Researcher: What is the target, and where does the binder sit?

Modeller: It is a co-chaperone DjlA N-terminal domain-containing protein from unclassified Acidobacteriota, possibly just one domain. The site is mostly helical and largely hydrophobic, with some charged residues. All structures and outcomes here are computed predictions, not experimental measurements.

Researcher: The target sequence is MDEALLALLIGAMNANDHVSPEEGARAHNIIWSMRRFRRKSGETVERLIERMRQLIEEHGPERAVAAAARALPARLRKSAFAVAADLVLTDGRLEGSERRYLIALGHGLTLDSKIINGILEVMRVKNAI

The starting minibinder, 63 residues long, is RNKSELLSRMKRIFFSLLKILEENGGDGEEREPFLLVMLVIFYRIFSFKFPGDEEEFFFFMSN

The predicted pose of the binder on its target:
């Protein structure tokens, strides 16, 4: 939710003399939560980007995925691959080079070929609509 | 295959995941490894589609 829009709505509420103290407190909590989320999100993103740069420098871009994925259980590695495949395939048909890269990505995530091909087939069926 | 469209979609997905994982009340323990994997994956996809423009990816994801 846009912080500026919410602030305008809260301002309009406060201009009404009938706004209860409870409503005002709730509105302020929403604004502070949004500000806290944006600040914390920015700090988290900066830390993750620095960690990503370190992994790429240390392992190279091809191996960095495997290095980052060491802490993930298989179900989350499957989820990560599905998001990646959807991102790539949404932009058009699956070309040979894109398919090869997605297969290599899936193997970098230590996924079985059967799982990789199954997810790619689901994305192909989904995009045929 | 617009570079800006890909970056915008990557950013929307990444921040949606960040928000969902933060709202689940989990510590950074589960959230950060998954988000790190997604970020590295997005970097690979971007580098594959737009080789040579990798600094633009870092800049865009940093806001």
């Amino acid at each position: 939710m846009d912080e500026a829009l919410l602030a305008l709505l809260i301002g309009a509420m406060n201009a009404n003399d009938h706004v209860s103290p409870e409503e005002g407190a709730r509105a302020h909590n929403i604004i502070w939560s949004m500000r806290r989320f944006r600040r914390k999100s920015g700090e988290t993103v900066e830390r993750l980007i620095e960690r990503m740069r370190q992994l790429i420098e240390e392992h190279g871009p091809e191996r960095a995925v495997a290095a980052a994925a060491r802490a993930l259980p298989a179900r989350l590695r499957k989820s990560a691959f599905a998001v990646a495949a959807d991102l790539v395939l949404t932009d058009g048909r699956l070309e040979g080079s894109e398919r090869r890269y997605l297969i290599a990505l899936g193997h970098g995530l230590t996924l079985d070929s059967k799982i990789i091909n199954g997810i790619l087939e689901v994305m192909r069926v989904k995009n045929a609509i | 295959r617009n570079k800006s469209e890909l970056l915008s979609r990557m950013k929307r997905i990444f921040f949606s995941l960040l928000k969902i994982l933060e709202e689940n009340g989990g510590d950074g323990e589960e959230r950060e490894p998954f988000l790190l994997v997604m970020l590295v994956i997005f970097y690979r996809i971007f580098s594959f589609k737009f080789p040579g423009d990798e600094e633009e990816f870092f800049f865009f994801m940093s806001n």

With that as our template, the best design so far, what does L6Y/M61R do?

Modeller: Binder L6, in helix 1, rests against target L87, while M61, in helix 3, grazes target V45 and I49. Predicted binding is unchanged. Tyrosine keeps the L87 contact and arginine finds no steady partner, so the template stays.

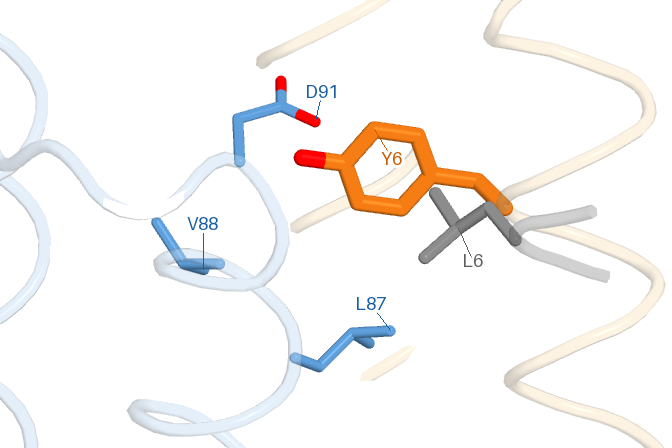
L6Y near target L87, V88 and D91, with the old side chain gray, the new one orange and target residues blue. Only one of the repeated predictions is pictured each time, with dashes for its possible hydrogen bonds; the text counts only contacts that most of the models share.

Researcher: What about K49Y?

Modeller: K49, in the binder's helix 2, forms salt bridges with target D91 and E98. The change is a predicted gain and enters the template. Tyrosine both packs against E98 and hydrogen-bonds to it, and binder R1 and I45 gain contacts. A rigid ring may seat this region better than flexible lysine.

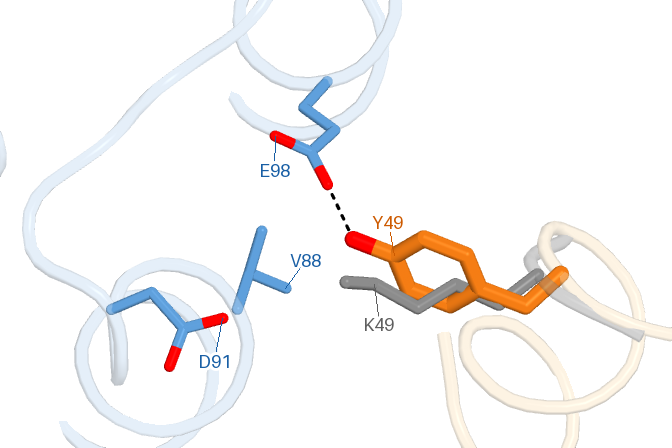
K49Y beside target V88, D91 and E98.

Researcher: And L39Y/V40M?

Modeller: In helix 2, L39 touches target L48 and I49, and V40 touches target M52, A64 and V65. Predicted binding is about the same. Tyrosine trades L48 for M52 and methionine adds target L55, which binder L36 loses, so packing seems merely redistributed.

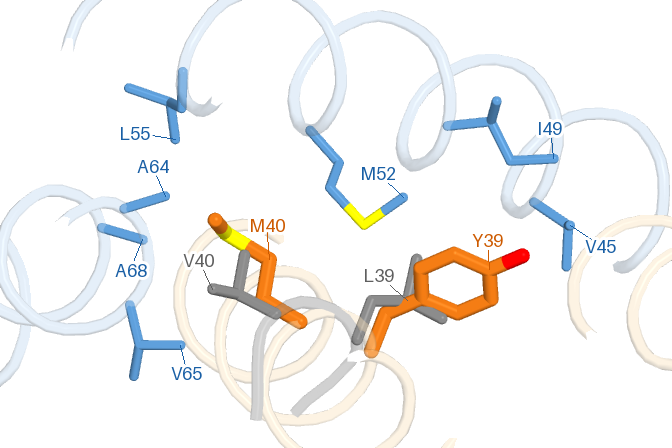
L39Y/V40M among target I49, M52, L55, A64 and V65.

Researcher: How does V40L/R44S fare?

Modeller: Binder V40 has those same partners, and R44 lies along target P61, E62, V65 and Y101. This mutant is predicted to strengthen binding and becomes the template. Leucine additionally reaches target I56, while serine hydrogen-bonds to Y101. Fuller hydrophobic packing or removal of the long, charged arginine could be responsible.

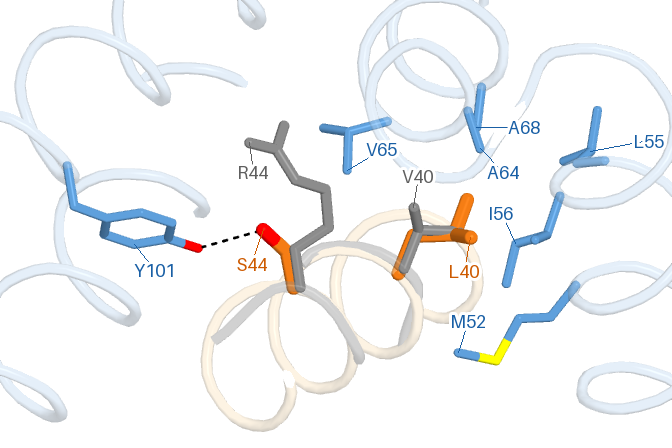
V40L/R44S with target M52, I56, A64, V65 and Y101.

Researcher: What happens with F15Y/E55Q?

Modeller: F15, in helix 1, contacts target S41 and V45; E55, in helix 3, forms a salt bridge with target R53. Predicted binding holds steady. Tyrosine keeps both partners and glutamine only brushes R53, suggesting the bridge contributes little.

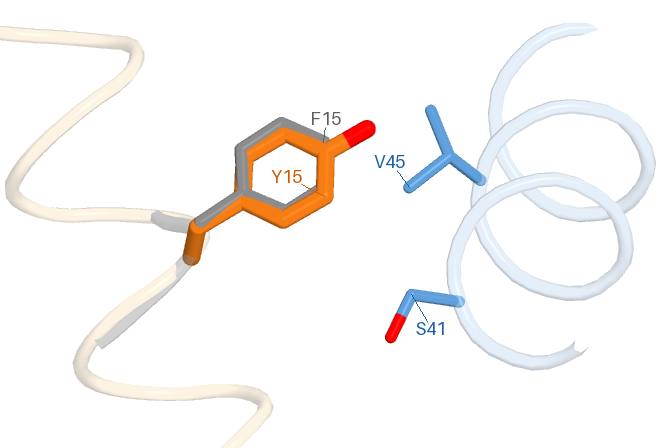
F15Y beside target S41 and V45.

Researcher: And F42Y/E55Q?

Modeller: F42, in helix 2, sits against target V83 and L87, and binder E55 has its salt bridge. The result is a predicted loss. Tyrosine keeps the same partners, and the bridge goes again. Since the previous mutant tolerates E55Q, I suspect the hydroxyl suits this nonpolar patch poorly, though that change is not isolated.

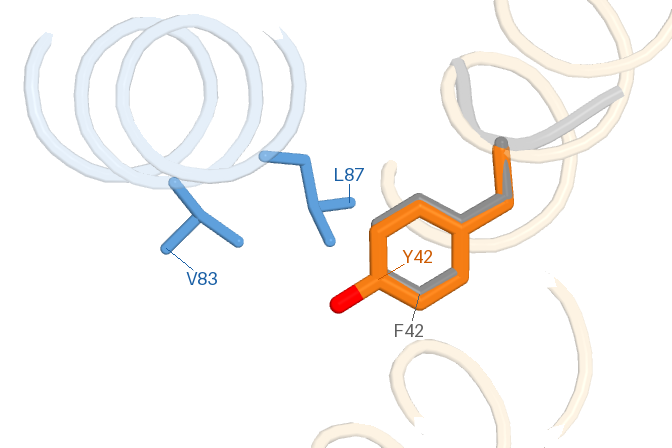
F42Y against target V83 and L87.

Researcher: What does K19M/L40F do?

Modeller: K19, in helix 1, touches target F37, and L40 nestles among target M52, I56, A64 and V65. The pair is predicted to weaken binding. Methionine keeps F37. Phenylalanine adds target L55 and A68, but binder L35 and I41 lose contacts and L36 switches a partner, so the ring may crowd its own helix.

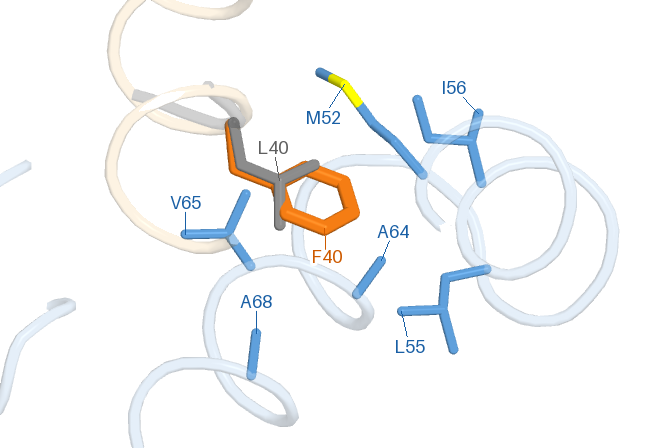
L40F among target M52, L55, I56, A64, V65 and A68.

Researcher: How about R1V/V37W?

Modeller: The binder's terminal R1 hydrogen-bonds to the backbone of target L87 and V88. V37, in helix 2, meets target A68, A69 and L72. Predicted binding is sharply reduced. Binder V1 has no lasting contact; tryptophan extends to target A80 and L109, and binder E30 loses target P73, R75 and L76. The bulky ring probably wedges that region apart, although the lost hydrogen bonds could contribute.

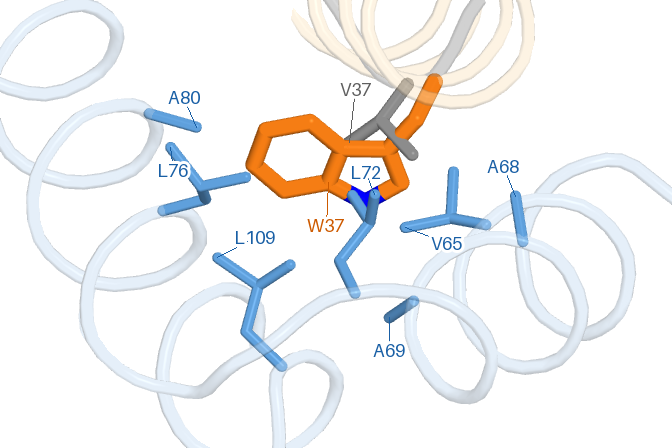
V37W among target A68, A69, L72, A80 and L109.

Researcher: And E55D alone?

Modeller: Binder E55 pairs with target R53. The change is neutral for predicted binding. The shorter aspartate makes no steady contact, again suggesting a dispensable salt bridge.

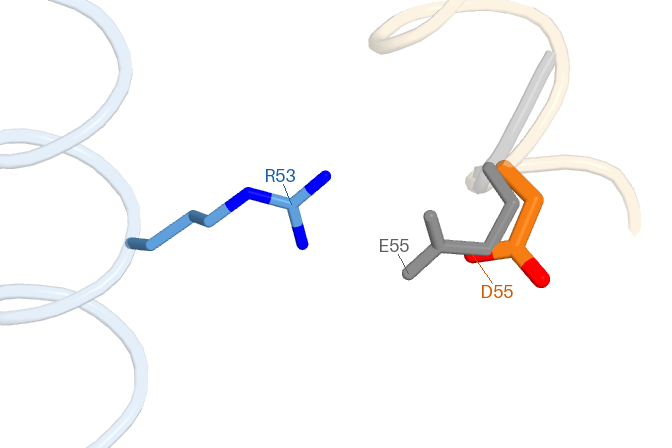
E55D near target R53.

Researcher: What comes of R1P/K19R?

Modeller: Binder R1 has its bonds to the target backbone, and K19 leans on target F37. There is no appreciable predicted gain or loss. Proline gives up those bonds, while the new arginine retains F37. That points toward tryptophan as the problem in R1V/V37W.

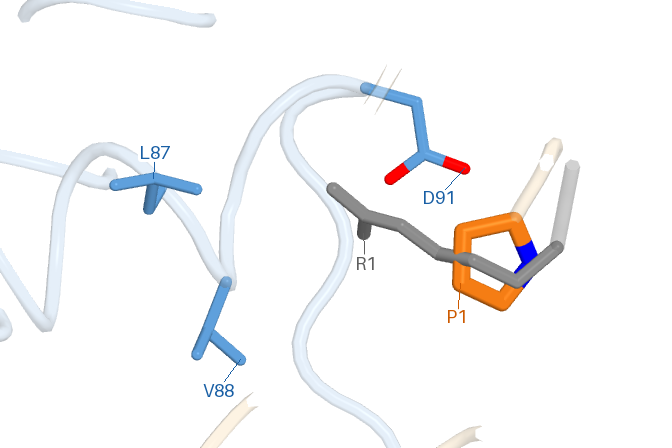
R1P near target L87, V88 and D91.

Researcher: What about S44L/F58L?

Modeller: Binder S44 hydrogen-bonds to target Y101, and F58, in helix 3, covers target I49, M52 and R53. Predicted binding stays level. Binder L44 touches target P61, E62 and V65 and bonds to Y101 through its backbone, while L58 lets go of R53. Serine's hydroxyl therefore seems unnecessary.

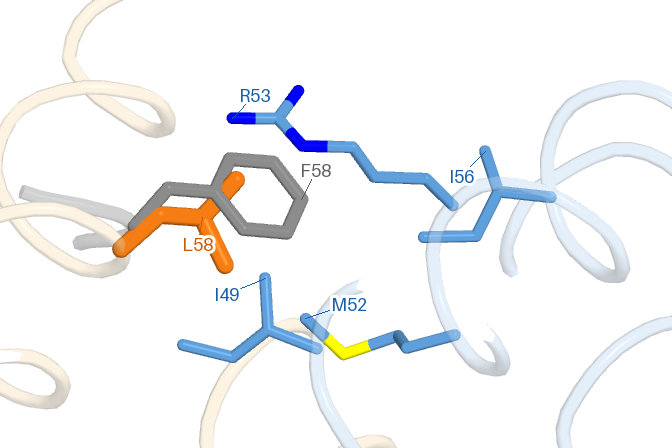
F58L beside target I49, M52, R53 and I56.

Researcher: And L18K/E30M?

Modeller: L18, in helix 1, contacts target S41 and T44. E30, in helix 2, touches target P73 and L76 and pairs with R75. This mutant leaves predicted binding much as it is. Lysine lies against target T44 and V45, and methionine keeps only L76. The lost salt bridge may be worth little in competition with water.

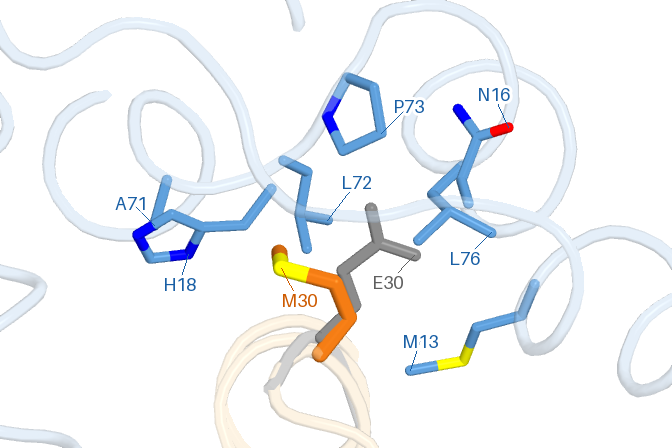
E30M near target P73 and L76, with the old binder laid onto the new pose.

Researcher: How does K19R fare on its own?

Modeller: Binder K19 lies against target F37. Predicted binding is unchanged. Arginine makes the same contact, probably because both side chains offer the ring a long hydrocarbon stem with a positive tip.

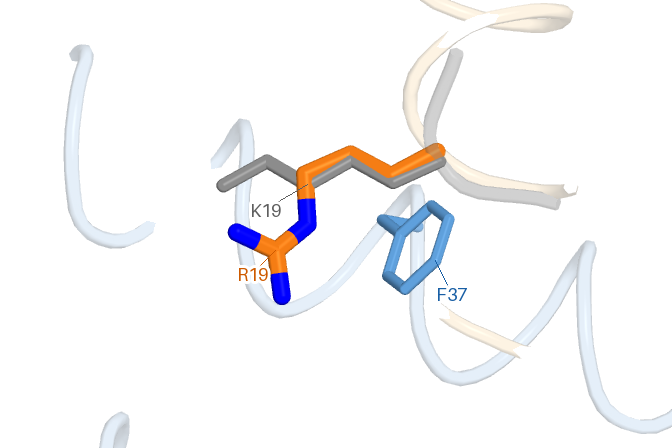
K19R beside target F37.

Researcher: What does F57R do?

Modeller: F57, in helix 3, rests on target M52. The change is predicted to diminish binding. Arginine finds no stable partner, and binder F59 takes over target I49 and R53 from binder F58. Introducing a charge beside this hydrophobic patch may shift helix 3 unfavorably.

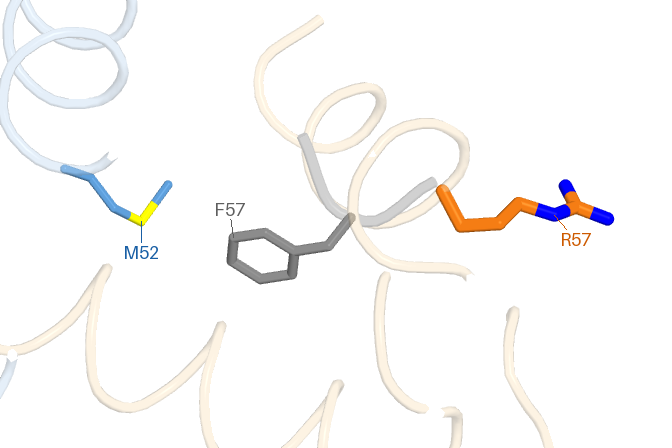
F57R near target M52.

Researcher: What happens with E30K/F58L?

Modeller: Binder E30 meets target P73, R75 and L76, and binder F58 spans target I49, M52 and R53. Predicted binding is about the same. Lysine has no lasting partner and leucine keeps only M52. Binder L39 picks up target I49 and M52, which may offset the contacts that the smaller side chain gives up.

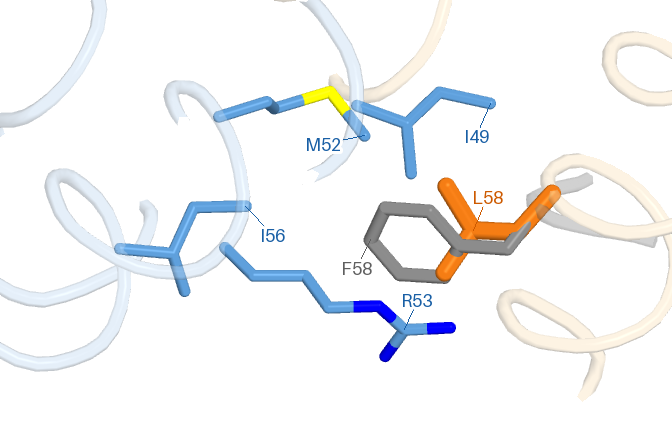
F58L near target I49, M52, R53 and I56.

Researcher: And L18D/F58L?

Modeller: Binder L18 sits against target S41 and T44, and binder F58 again covers target I49, M52 and R53. This mutant is predicted to boost binding, and both changes enter the template. Aspartate hydrogen-bonds to S41 and touches target F37, binder R31 gains a hydrogen bond to T44, and binder L58 holds only M52. Since F58L also appears in two neutral mutants, the new polar contacts are the likelier cause, although neither change is isolated.

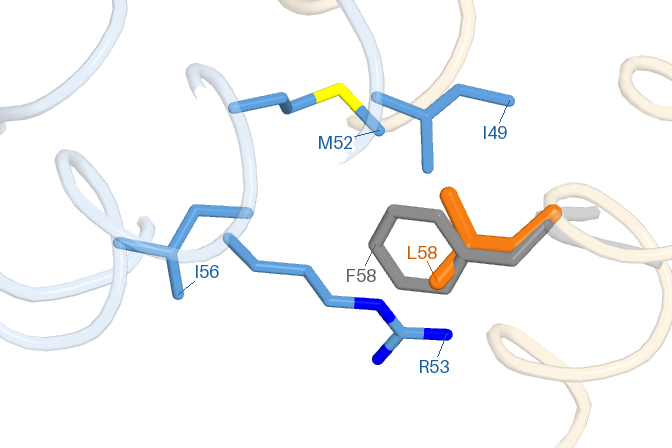
F58L with target I49, M52, R53 and I56.

Researcher: Which design is best overall?

Modeller: It is this template, carrying L18D/V40L/R44S/K49Y/F58L. Predicted binding is greatly improved over the start, and the interface is modelled with confidence. Its sequence is RNKSELLSRMKRIFFSLDKILEENGGDGEEREPFLLVMLLIFYSIFSFYFPGDEEEFLFFMSN

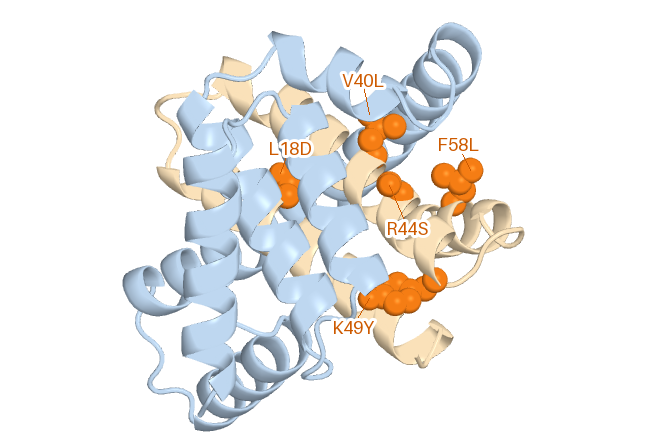
The whole final complex, with the target pale blue, the binder pale orange and the side chains that differ from the start as orange spheres.

Researcher: So what does this target want from a binder?

Modeller: The predictions favor a hydrophobic helix 2 as the core of the interface, built on binder F34, L36, V37, M38, L40, I41, F42, I45 and F48. Fit seems to matter more than bulk: a small side chain at 37, a medium aliphatic one at 40, and a ring without a hydroxyl at 42. Around that core, they favor tyrosine at 49 against target E98, serine or leucine at 44, and probably aspartate at 18 facing target S41.

Binder positions 1, 30, 55 and 58 appear tolerant, and the salt bridges to target R53 and R75 seem optional. The predictions argue against replacing binder F57 with arginine. They also point away from tryptophan at 37, phenylalanine at 40 and tyrosine at 42, though each of those is seen only alongside another change.